Interviewer: The target is a DUF4189 domain-containing protein from Lysobacter, possibly just one domain of it, and the binder is a nanobody.

Target: MKHLSKRSALAPLLLAAALFAPAASAEPHTNFVYGSGAWADETTATVIAINQAITVCQQSGGSVLFGYTVVARQFIHPNWGITVAIRCQYP

Starting nanobody: QVQLVESGGGLVQAGGSLRLSCAASGFIFRTNVTAWFRRAPGKEREFVAAILKIDGKTFYTDSVKGRFTISRDHAKNTVSLQMNSLRPEDTAVYYCATVLGLYGFGYWGQGTRVTVSA

The predicted pose of the binder on its target:
């Protein structure tokens, strides 16, 4: 029974650990991340959009750089639809 | 679970001031936005103010700019709304609300009543 379990598990585990080492890039980089919101009030739709963008940045492992830009806005009765961009910095 | 409790409502004369508080309990990983909404009799809820956790950026509806101030107390995990120069049209039930995850405002308090007499 020992020959089935001895080497296969260890070798894949060691290789997988090497594959999951931190990325070769040691320098931070910045990407735009987008969020959208919809609400009857434009300011509320904007706040929802900002929250979504922040959430996406944080869930992807980044840190939010301050500031946002509205990149789309439209009114489709009864709601405003707002899309914002933020900058998300990755280590 | 997330629970939001408003306090500080009451009766005040026009021109007066009130300070509302919103206490949050039952934390999850992150809440990025806390907002105040209000509902006047016979009307739908309307946005009043919001504050972002990450940088303290604030947002206000036009009718309250310069009179209301939203702020966050990190130590107490509370958000406050300072309401100055109150007018009868500010009379409403004020609700604290927050956004969770990728969805809109899904967590609401029970509300606190503000009445501004002429």
């Amino acid at each position: 029974m020992k020959h089935l379990s001895k080497r296969s598990a260890l070798a894949p585990l060691l290789l997988a650990a090497a594959l999951f080492a931190p990325a070769a890039s040691a320098e931070p980089h910045t990407n735009f991340v987008y969020g959208s919101g919809a609400w009857a009030d434009e300011t509320t739709a904007t706040v929802i959009a900002i929250n979504q963008a922040i959430t996406v940045c944080q869930q992807s492992g980044g840190s939010v750089l301050f500031g946002y830009t509205v990149v789309a806005r439209q009114f489709i009765h009864p709601n405003w639809g707002i899309t914002v961009a933020i900058r998300c910095q990755y280590p | 679970q997330v629970q939001l409790v408003e306090s500080g409502g009451g009766l005040v004369q026009a021109g007066g001031s009130l300070r509302l508080s919103c206490a949050a309990s039952g934390f999850i990983f992150r809440t990025n936005v806390t907002a105040w909404f209000r509902r006047a009799p016979g009307k739908e809820r309307e946005f009043v103010a919001a504050i972002l956790k990450i940088d303290g950026k604030t947002f206000y509806t036009d009718s309250v700019k310069g009179r209301f101030t939203i702020s966050r107390d990190h130590a107490k995990n509370t958000v406050s709304l300072q309401m100055n120069s109150l007018r009868p049209e500010d009379t409403a039930v004020y609700y604290c609300a927050t956004v969770l995850g990728l969805y809109g405002f899904g967590y609401w308090g029970q509300g606190t009543r503000v009445t501004v007499s002429a």

Where do they meet?

Designer: Mainly along a helical stretch of the target, where hydrophobic V47, I48, I50 and I54 lie among polar T43, T44, N51, Q52 and T55. The target's strand residue W39 and loop residues V64, F66 and Y68 extend the site. Numbering is sequential along each chain, with no antibody scheme. All structures and binding effects here are computed, and would take experiments to confirm.

Interviewer: Each trial edits the best design so far, the parent. How would L102A in CDR3 change engagement with the target?

Designer: Predicted engagement stays about the same. Leucine rests against target T55, whereas alanine only grazes target Q52. That leucine contact seems to contribute little, and the starting design remains the parent.

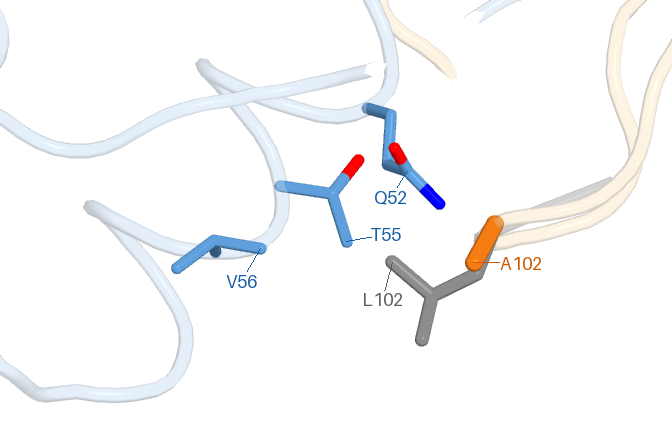
L102A is shown with the old side chain in gray, the new one in orange, and target Q52, T55 and V56 in blue. Only one of the repeated predictions is pictured each time, with dashes for its possible hydrogen bonds; a bond that most other predictions lack is treated as absent in the text.

Interviewer: What is the expected outcome of L52F in CDR2?

Designer: Greatly improved binding is predicted. Leucine reaches only target I50, while phenylalanine spreads across V47, I50, N51 and I54. The broad ring probably covers this largely hydrophobic helix face better, outweighing a lost hydrogen bond from the binder's G101 backbone to target N51. L52F is carried forward.

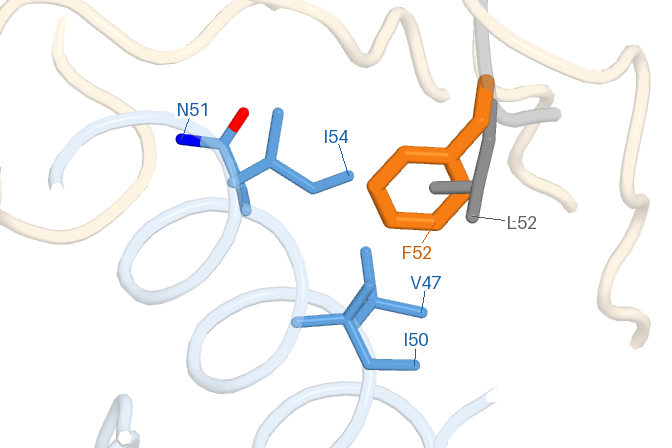
L52F is shown with target V47, I50, N51 and I54.

Interviewer: Is N32L/A50E likely to gain or lose affinity?

Designer: It is predicted to lose a great deal. In the parent, CDR1's N32 touches target I54 and hydrogen-bonds to Q58, while CDR2's A50 sits against target V47. The variant has no reliable placement. Leucine cannot make that side-chain bond, and glutamate would bring charge to a hydrophobic spot, so either edit could be responsible.

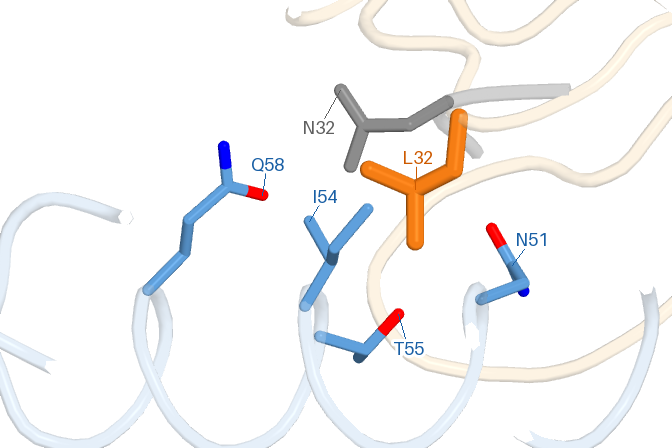
N32L is shown with target N51, I54, T55 and Q58, with the variant laid onto the parent's pose.

Interviewer: Does F52L/L102F damage the interface?

Designer: Yes, modelled binding suffers badly. Binder position 52 shrinks back to touching only target I50. At binder position 102, phenylalanine keeps the backbone hydrogen bond to target Q52 but shifts its packing from Q52 to T55. Given the result for L52F alone, losing the ring at 52 is the likelier cause.

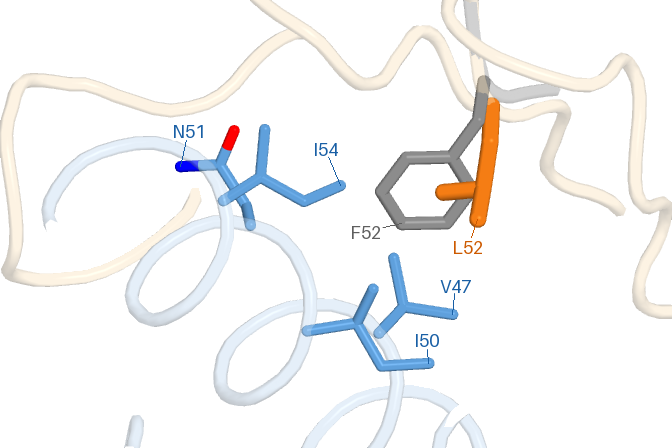
F52L is shown with target V47, I50, N51 and I54.

Interviewer: How would F59I in CDR2 change engagement?

Designer: It weakens predicted engagement. Phenylalanine spans target T43, V47, I50 and Y68, and isoleucine keeps only V47. In the binder's framework, F47 picks up target V47 while F37 loses target W39. The ring's reach from helix to loop appears to matter, so F59 stays.

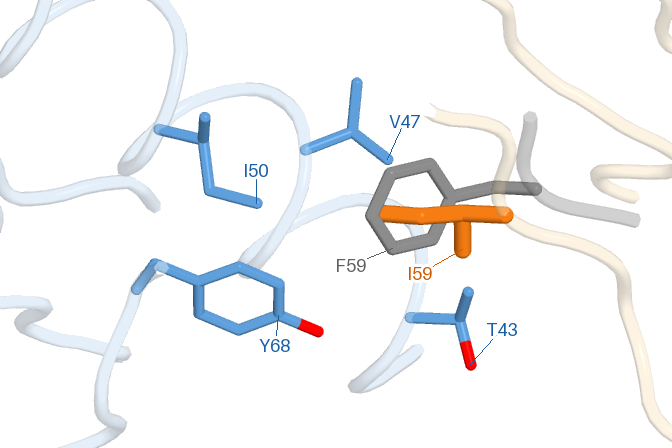
F59I is shown with target T43, V47, I50 and Y68.

Interviewer: What should we expect from V99H in CDR3?

Designer: Much poorer predicted binding. Valine lies against target N51, and histidine keeps that contact, hydrogen-bonds to it and also reaches I48. These added contacts don't explain the loss, though burying a larger, more polar ring may be costly.

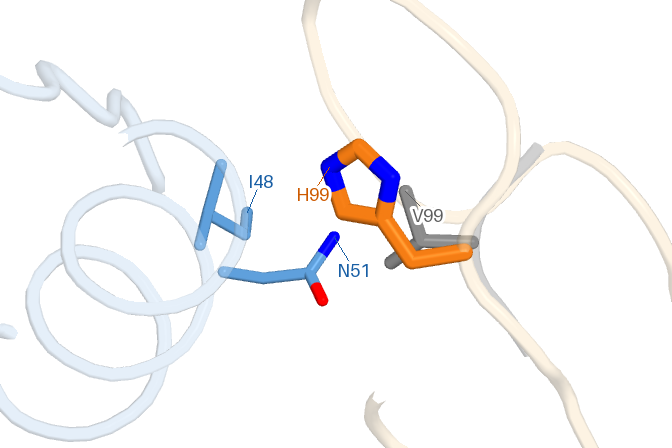
V99H is shown with target I48 and N51.

Interviewer: With F52 in the parent, does L102A gain or lose affinity?

Designer: Likely neither, as computed affinity holds. Here leucine leans on target Q52 and hydrogen-bonds to it through the backbone, while alanine only brushes it. Again the leucine looks dispensable, and the parent is unchanged.

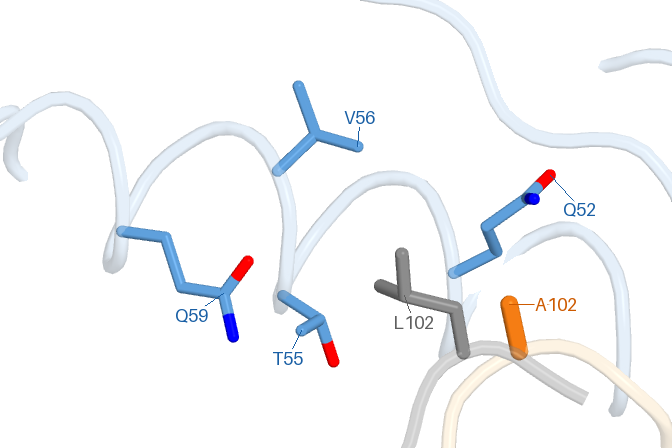
L102A is shown with target Q52, T55, V56 and Q59.

Interviewer: Can you tell me whether L102G/G104P damages the interface?

Designer: No, binding is expected to hold. Glycine at 102 gives up the contacts with target Q52, while proline at 104 settles against target I48, which the old glycine hardly reaches. These CDR3 edits may both be minor or may cancel out. Neither is kept.

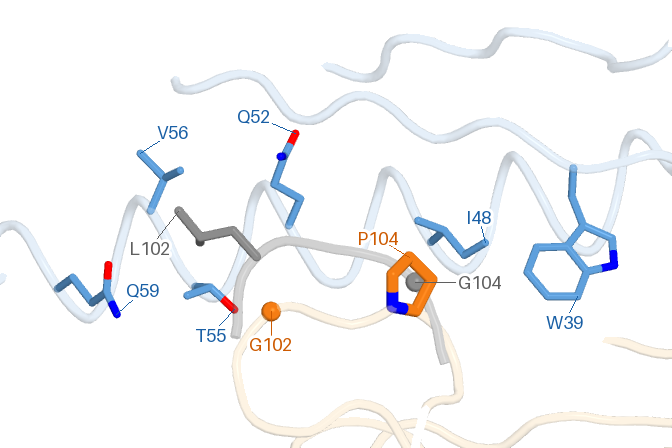
L102G/G104P is shown with target W39, I48, Q52, T55, V56 and Q59.

Interviewer: How would A50V/G104L affect engagement?

Designer: It sharply weakens modelled engagement. The parent's A50 meets target V47 and its G104 skims target I48, but the variant's binding position is uncertain. Both edits add bulk beside the helix, so crowding is plausible, though I can't assign it to either one.

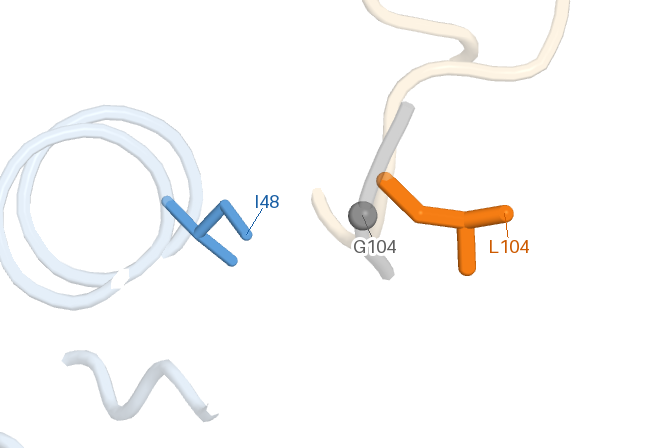
G104L is shown with target I48, with the variant laid onto the parent's pose.

Interviewer: What is the expected outcome of F52Q?

Designer: Probably much diminished binding, according to the prediction. Phenylalanine covers target V47, I50, N51 and I54, and with glutamine no dependable arrangement emerges. A flexible polar amide is presumably a poor substitute for a ring on this mostly nonpolar patch.

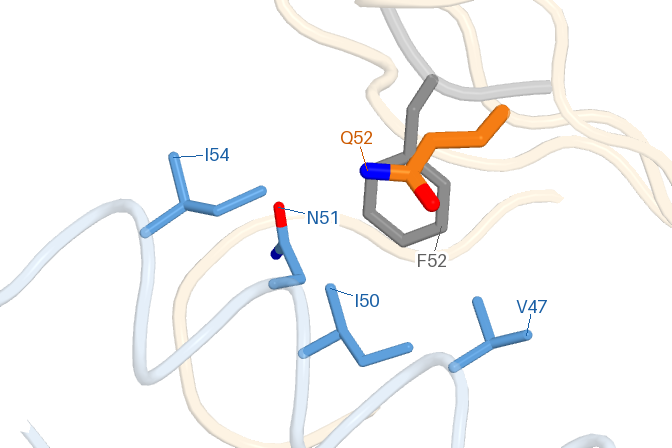
F52Q is shown with target V47, I50, N51 and I54.

Interviewer: Assess whether V33I in CDR1 gains or loses affinity.

Designer: A large loss is predicted. Valine contacts target N51, and isoleucine contacts V47 as well, so the contacts alone give no reason. One possibility is that the space is already snug, and even an extra carbon disturbs how neighbouring side chains sit.

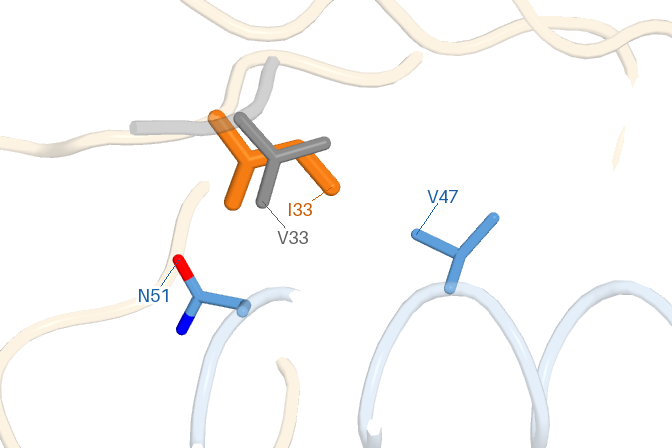
V33I is shown with target V47 and N51.

Interviewer: Does Y103G in CDR3 harm the interface?

Designer: No, it benefits predicted binding. Tyrosine has no consistent contact with the target, and glycine only skims target I48, so direct packing hardly explains the gain. Removing the ring may let the loop settle more comfortably. Y103G joins L52F in the parent.

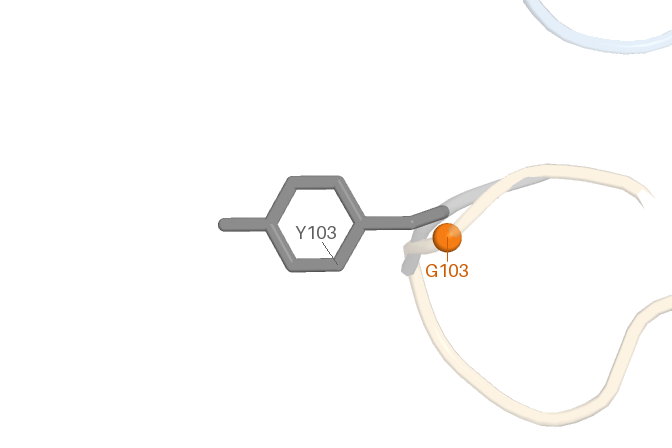
Y103G is shown with no target residue close enough to be drawn.

Interviewer: How would V33F/F52I change engagement?

Designer: Predicted engagement falls steeply. The parent's V33 meets target N51 and its F52 covers target V47, I50, N51 and I54, whereas the variant cannot be placed with confidence. A ring at 33 may crowd the helix, and isoleucine at 52 may cover too little of it. This trial doesn't separate the two.

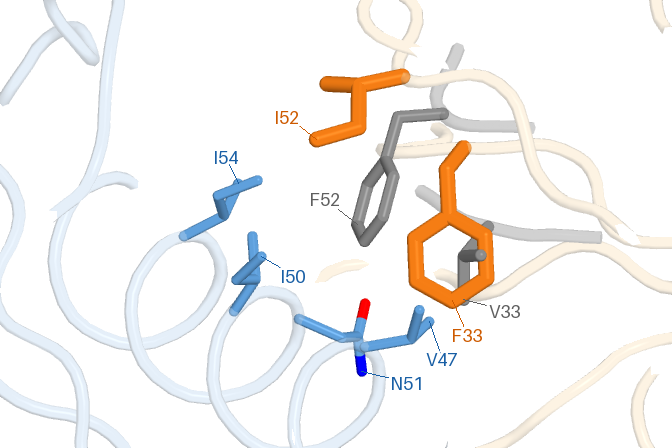
V33F/F52I is shown with target V47, I50, N51 and I54.

Interviewer: What outcome is expected for L102F alone?

Designer: Essentially unchanged binding in the model. In this parent, leucine touches target T55 and makes a backbone hydrogen bond to Q52. Phenylalanine lacks that bond but lies across target Q52, T55, V56 and Q59, and binder N32 gains a hydrogen bond to target Q58. Wider coverage of this mostly polar stretch seems to buy little, so leucine stays.

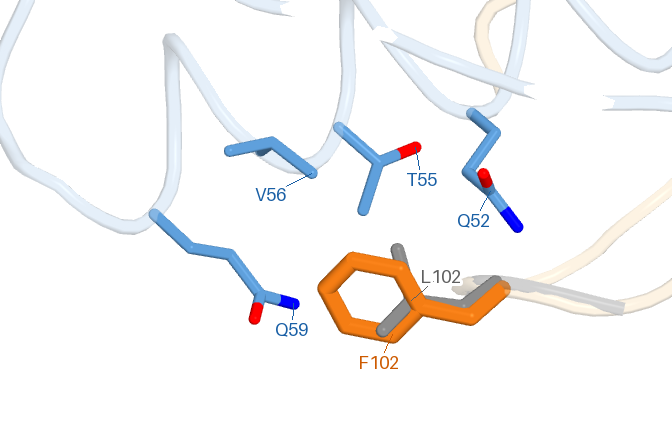
L102F is shown with target Q52, T55, V56 and Q59.

Interviewer: Is F52Y/F105L likely to gain or lose affinity?

Designer: It is expected to lose heavily. In the parent, F52 covers the patch around target I50, and CDR3's F105 lies on target T44, V47 and I48. The variant yields no trustworthy complex. Tyrosine's hydroxyl may be hard to bury, or leucine may leave a gap, but neither edit is isolated.

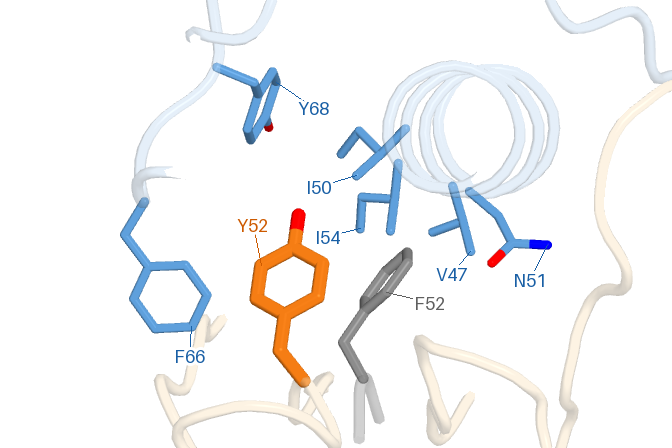
F52Y is shown with target V47, I50, N51, I54, F66 and Y68.

Interviewer: Would D55S/G101E damage the interface?

Designer: Yes, predicted binding suffers greatly. In CDR2, serine keeps the aspartate's contact with target F66. In CDR3, glycine only brushes target N51 and T55, whereas glutamate rests on T55, bonds to it through the backbone and hydrogen-bonds to Q59. Binder N32 also gains a hydrogen bond to target N51. Nothing in these contacts accounts for the drop.

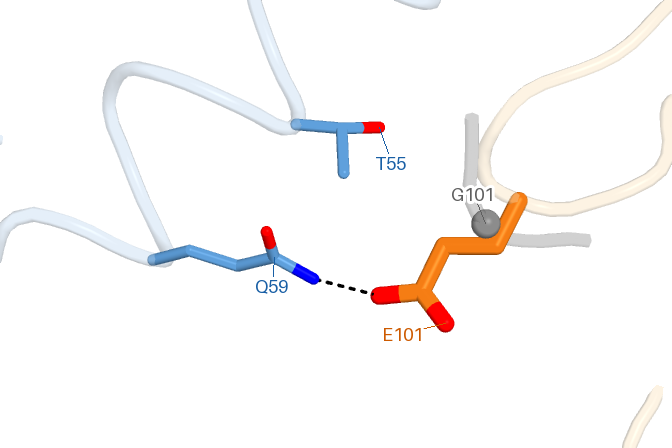
G101E is shown with target T55 and Q59.

Interviewer: How would G101E by itself change engagement?

Designer: It leaves computed engagement about level. Glutamate makes the same new contacts with target T55 and Q59, and binder V33 picks up target V47. That points to D55S, alone or in combination, as the source of the previous loss. The parent stays as it is.

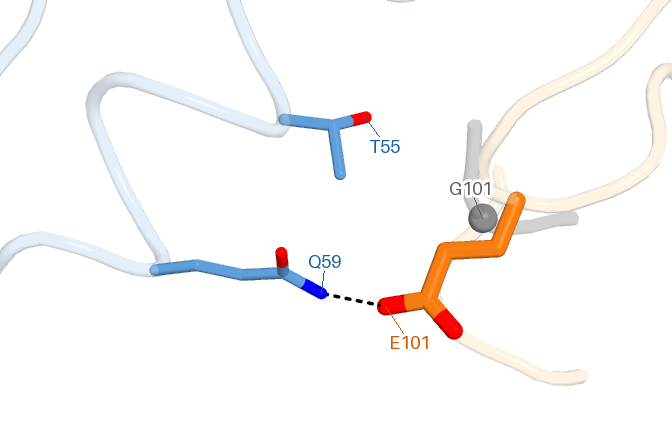
G101E is shown beside target T55 and Q59.

Interviewer: What is the expected outcome of F29G/G104S?

Designer: Improved binding is predicted. CDR1's position 29 has no lasting target contact before or after. At binder position 104, serine lightly touches target A38, W39 and I48, where glycine grazes only I48. Elsewhere, binder N32 gains a hydrogen bond to target Q58, and the binder's G101 backbone gains bonds to target N51 and T55. The loops may sit better, though neither edit can be credited alone. Both are carried forward.

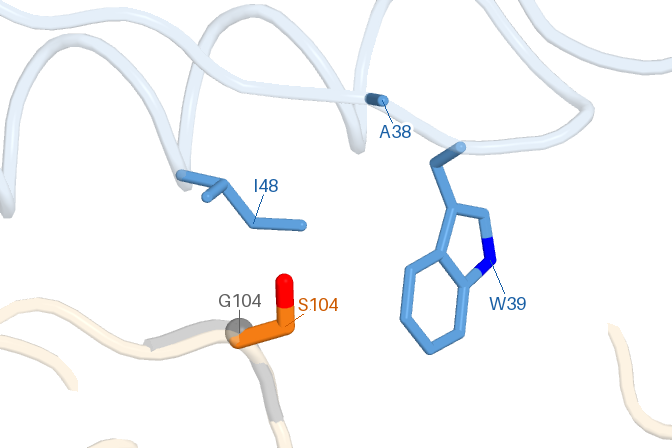
G104S is shown with target A38, W39 and I48.

Interviewer: Does T31I in CDR1 gain or lose affinity?

Designer: Likely neither, with predicted affinity about the same. Neither threonine nor isoleucine holds a contact with the target, which probably explains the indifference. The edit is not kept.

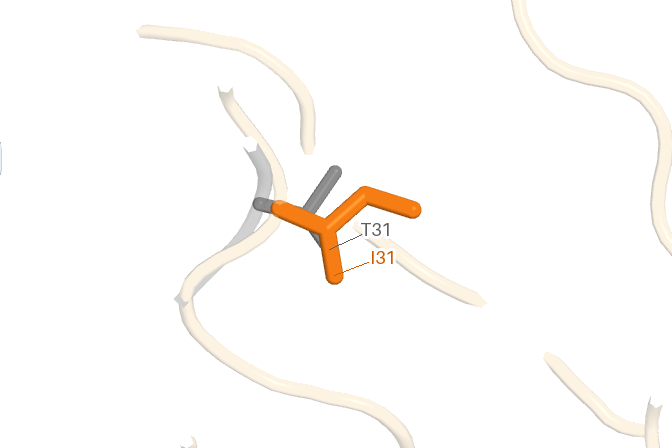
T31I is shown with no target residue near enough to be drawn.

Interviewer: Which design ranks best overall?

Designer: The one carrying F29G/L52F/Y103G/G104S. Its predicted binding is far better than that of the start, and its interface is modelled with confidence.

Final nanobody: QVQLVESGGGLVQAGGSLRLSCAASGFIGRTNVTAWFRRAPGKEREFVAAIFKIDGKTFYTDSVKGRFTISRDHAKNTVSLQMNSLRPEDTAVYYCATVLGLGSFGYWGQGTRVTVSA

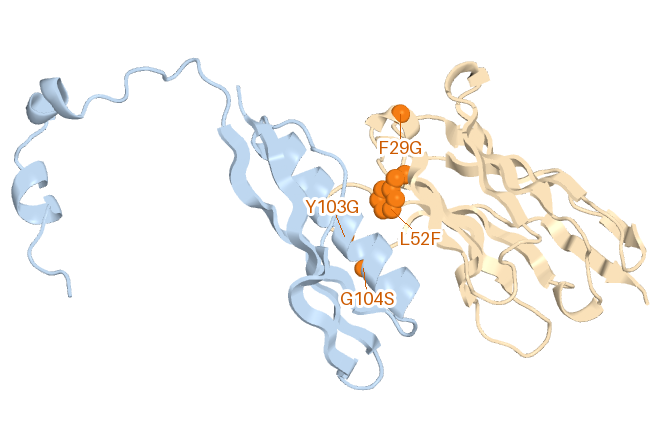
The whole final complex is shown with the target in pale blue, the binder in pale orange, and side chains that differ from the start as orange spheres.

Interviewer: So what does this target want from a binder?

Designer: The predictions favor phenylalanine rings over the hydrophobic face of its helix. The clearest cases are binder F52, on target V47, I50, N51 and I54, and binder F59, reaching from the helix to target Y68. The binder's F105 covers target W39, T44, V47 and I48, with framework F37 and F47 extending the packing, although no trial tests these individually.

Around the rings, the predictions favor keeping compact side chains: valine at binder positions 33 and 99 and, less certainly, alanine at 50. Binder N32, which hydrogen-bonds to target Q58, and binder D55, against target F66, also look worth retaining, on evidence from paired edits. Glycine is preferred to tyrosine at binder position 103, and serine at 104 is favored together with glycine at 29. Position 102 tolerates alanine, leucine or phenylalanine.

They argue against smaller or polar replacements for binder F52, trading the ring at 59 for isoleucine, and adding bulk at 33 or 99. Extra contacts alone are a poor guide, since those made by binder positions 101 and 102 toward target Q59 bring no predicted gain.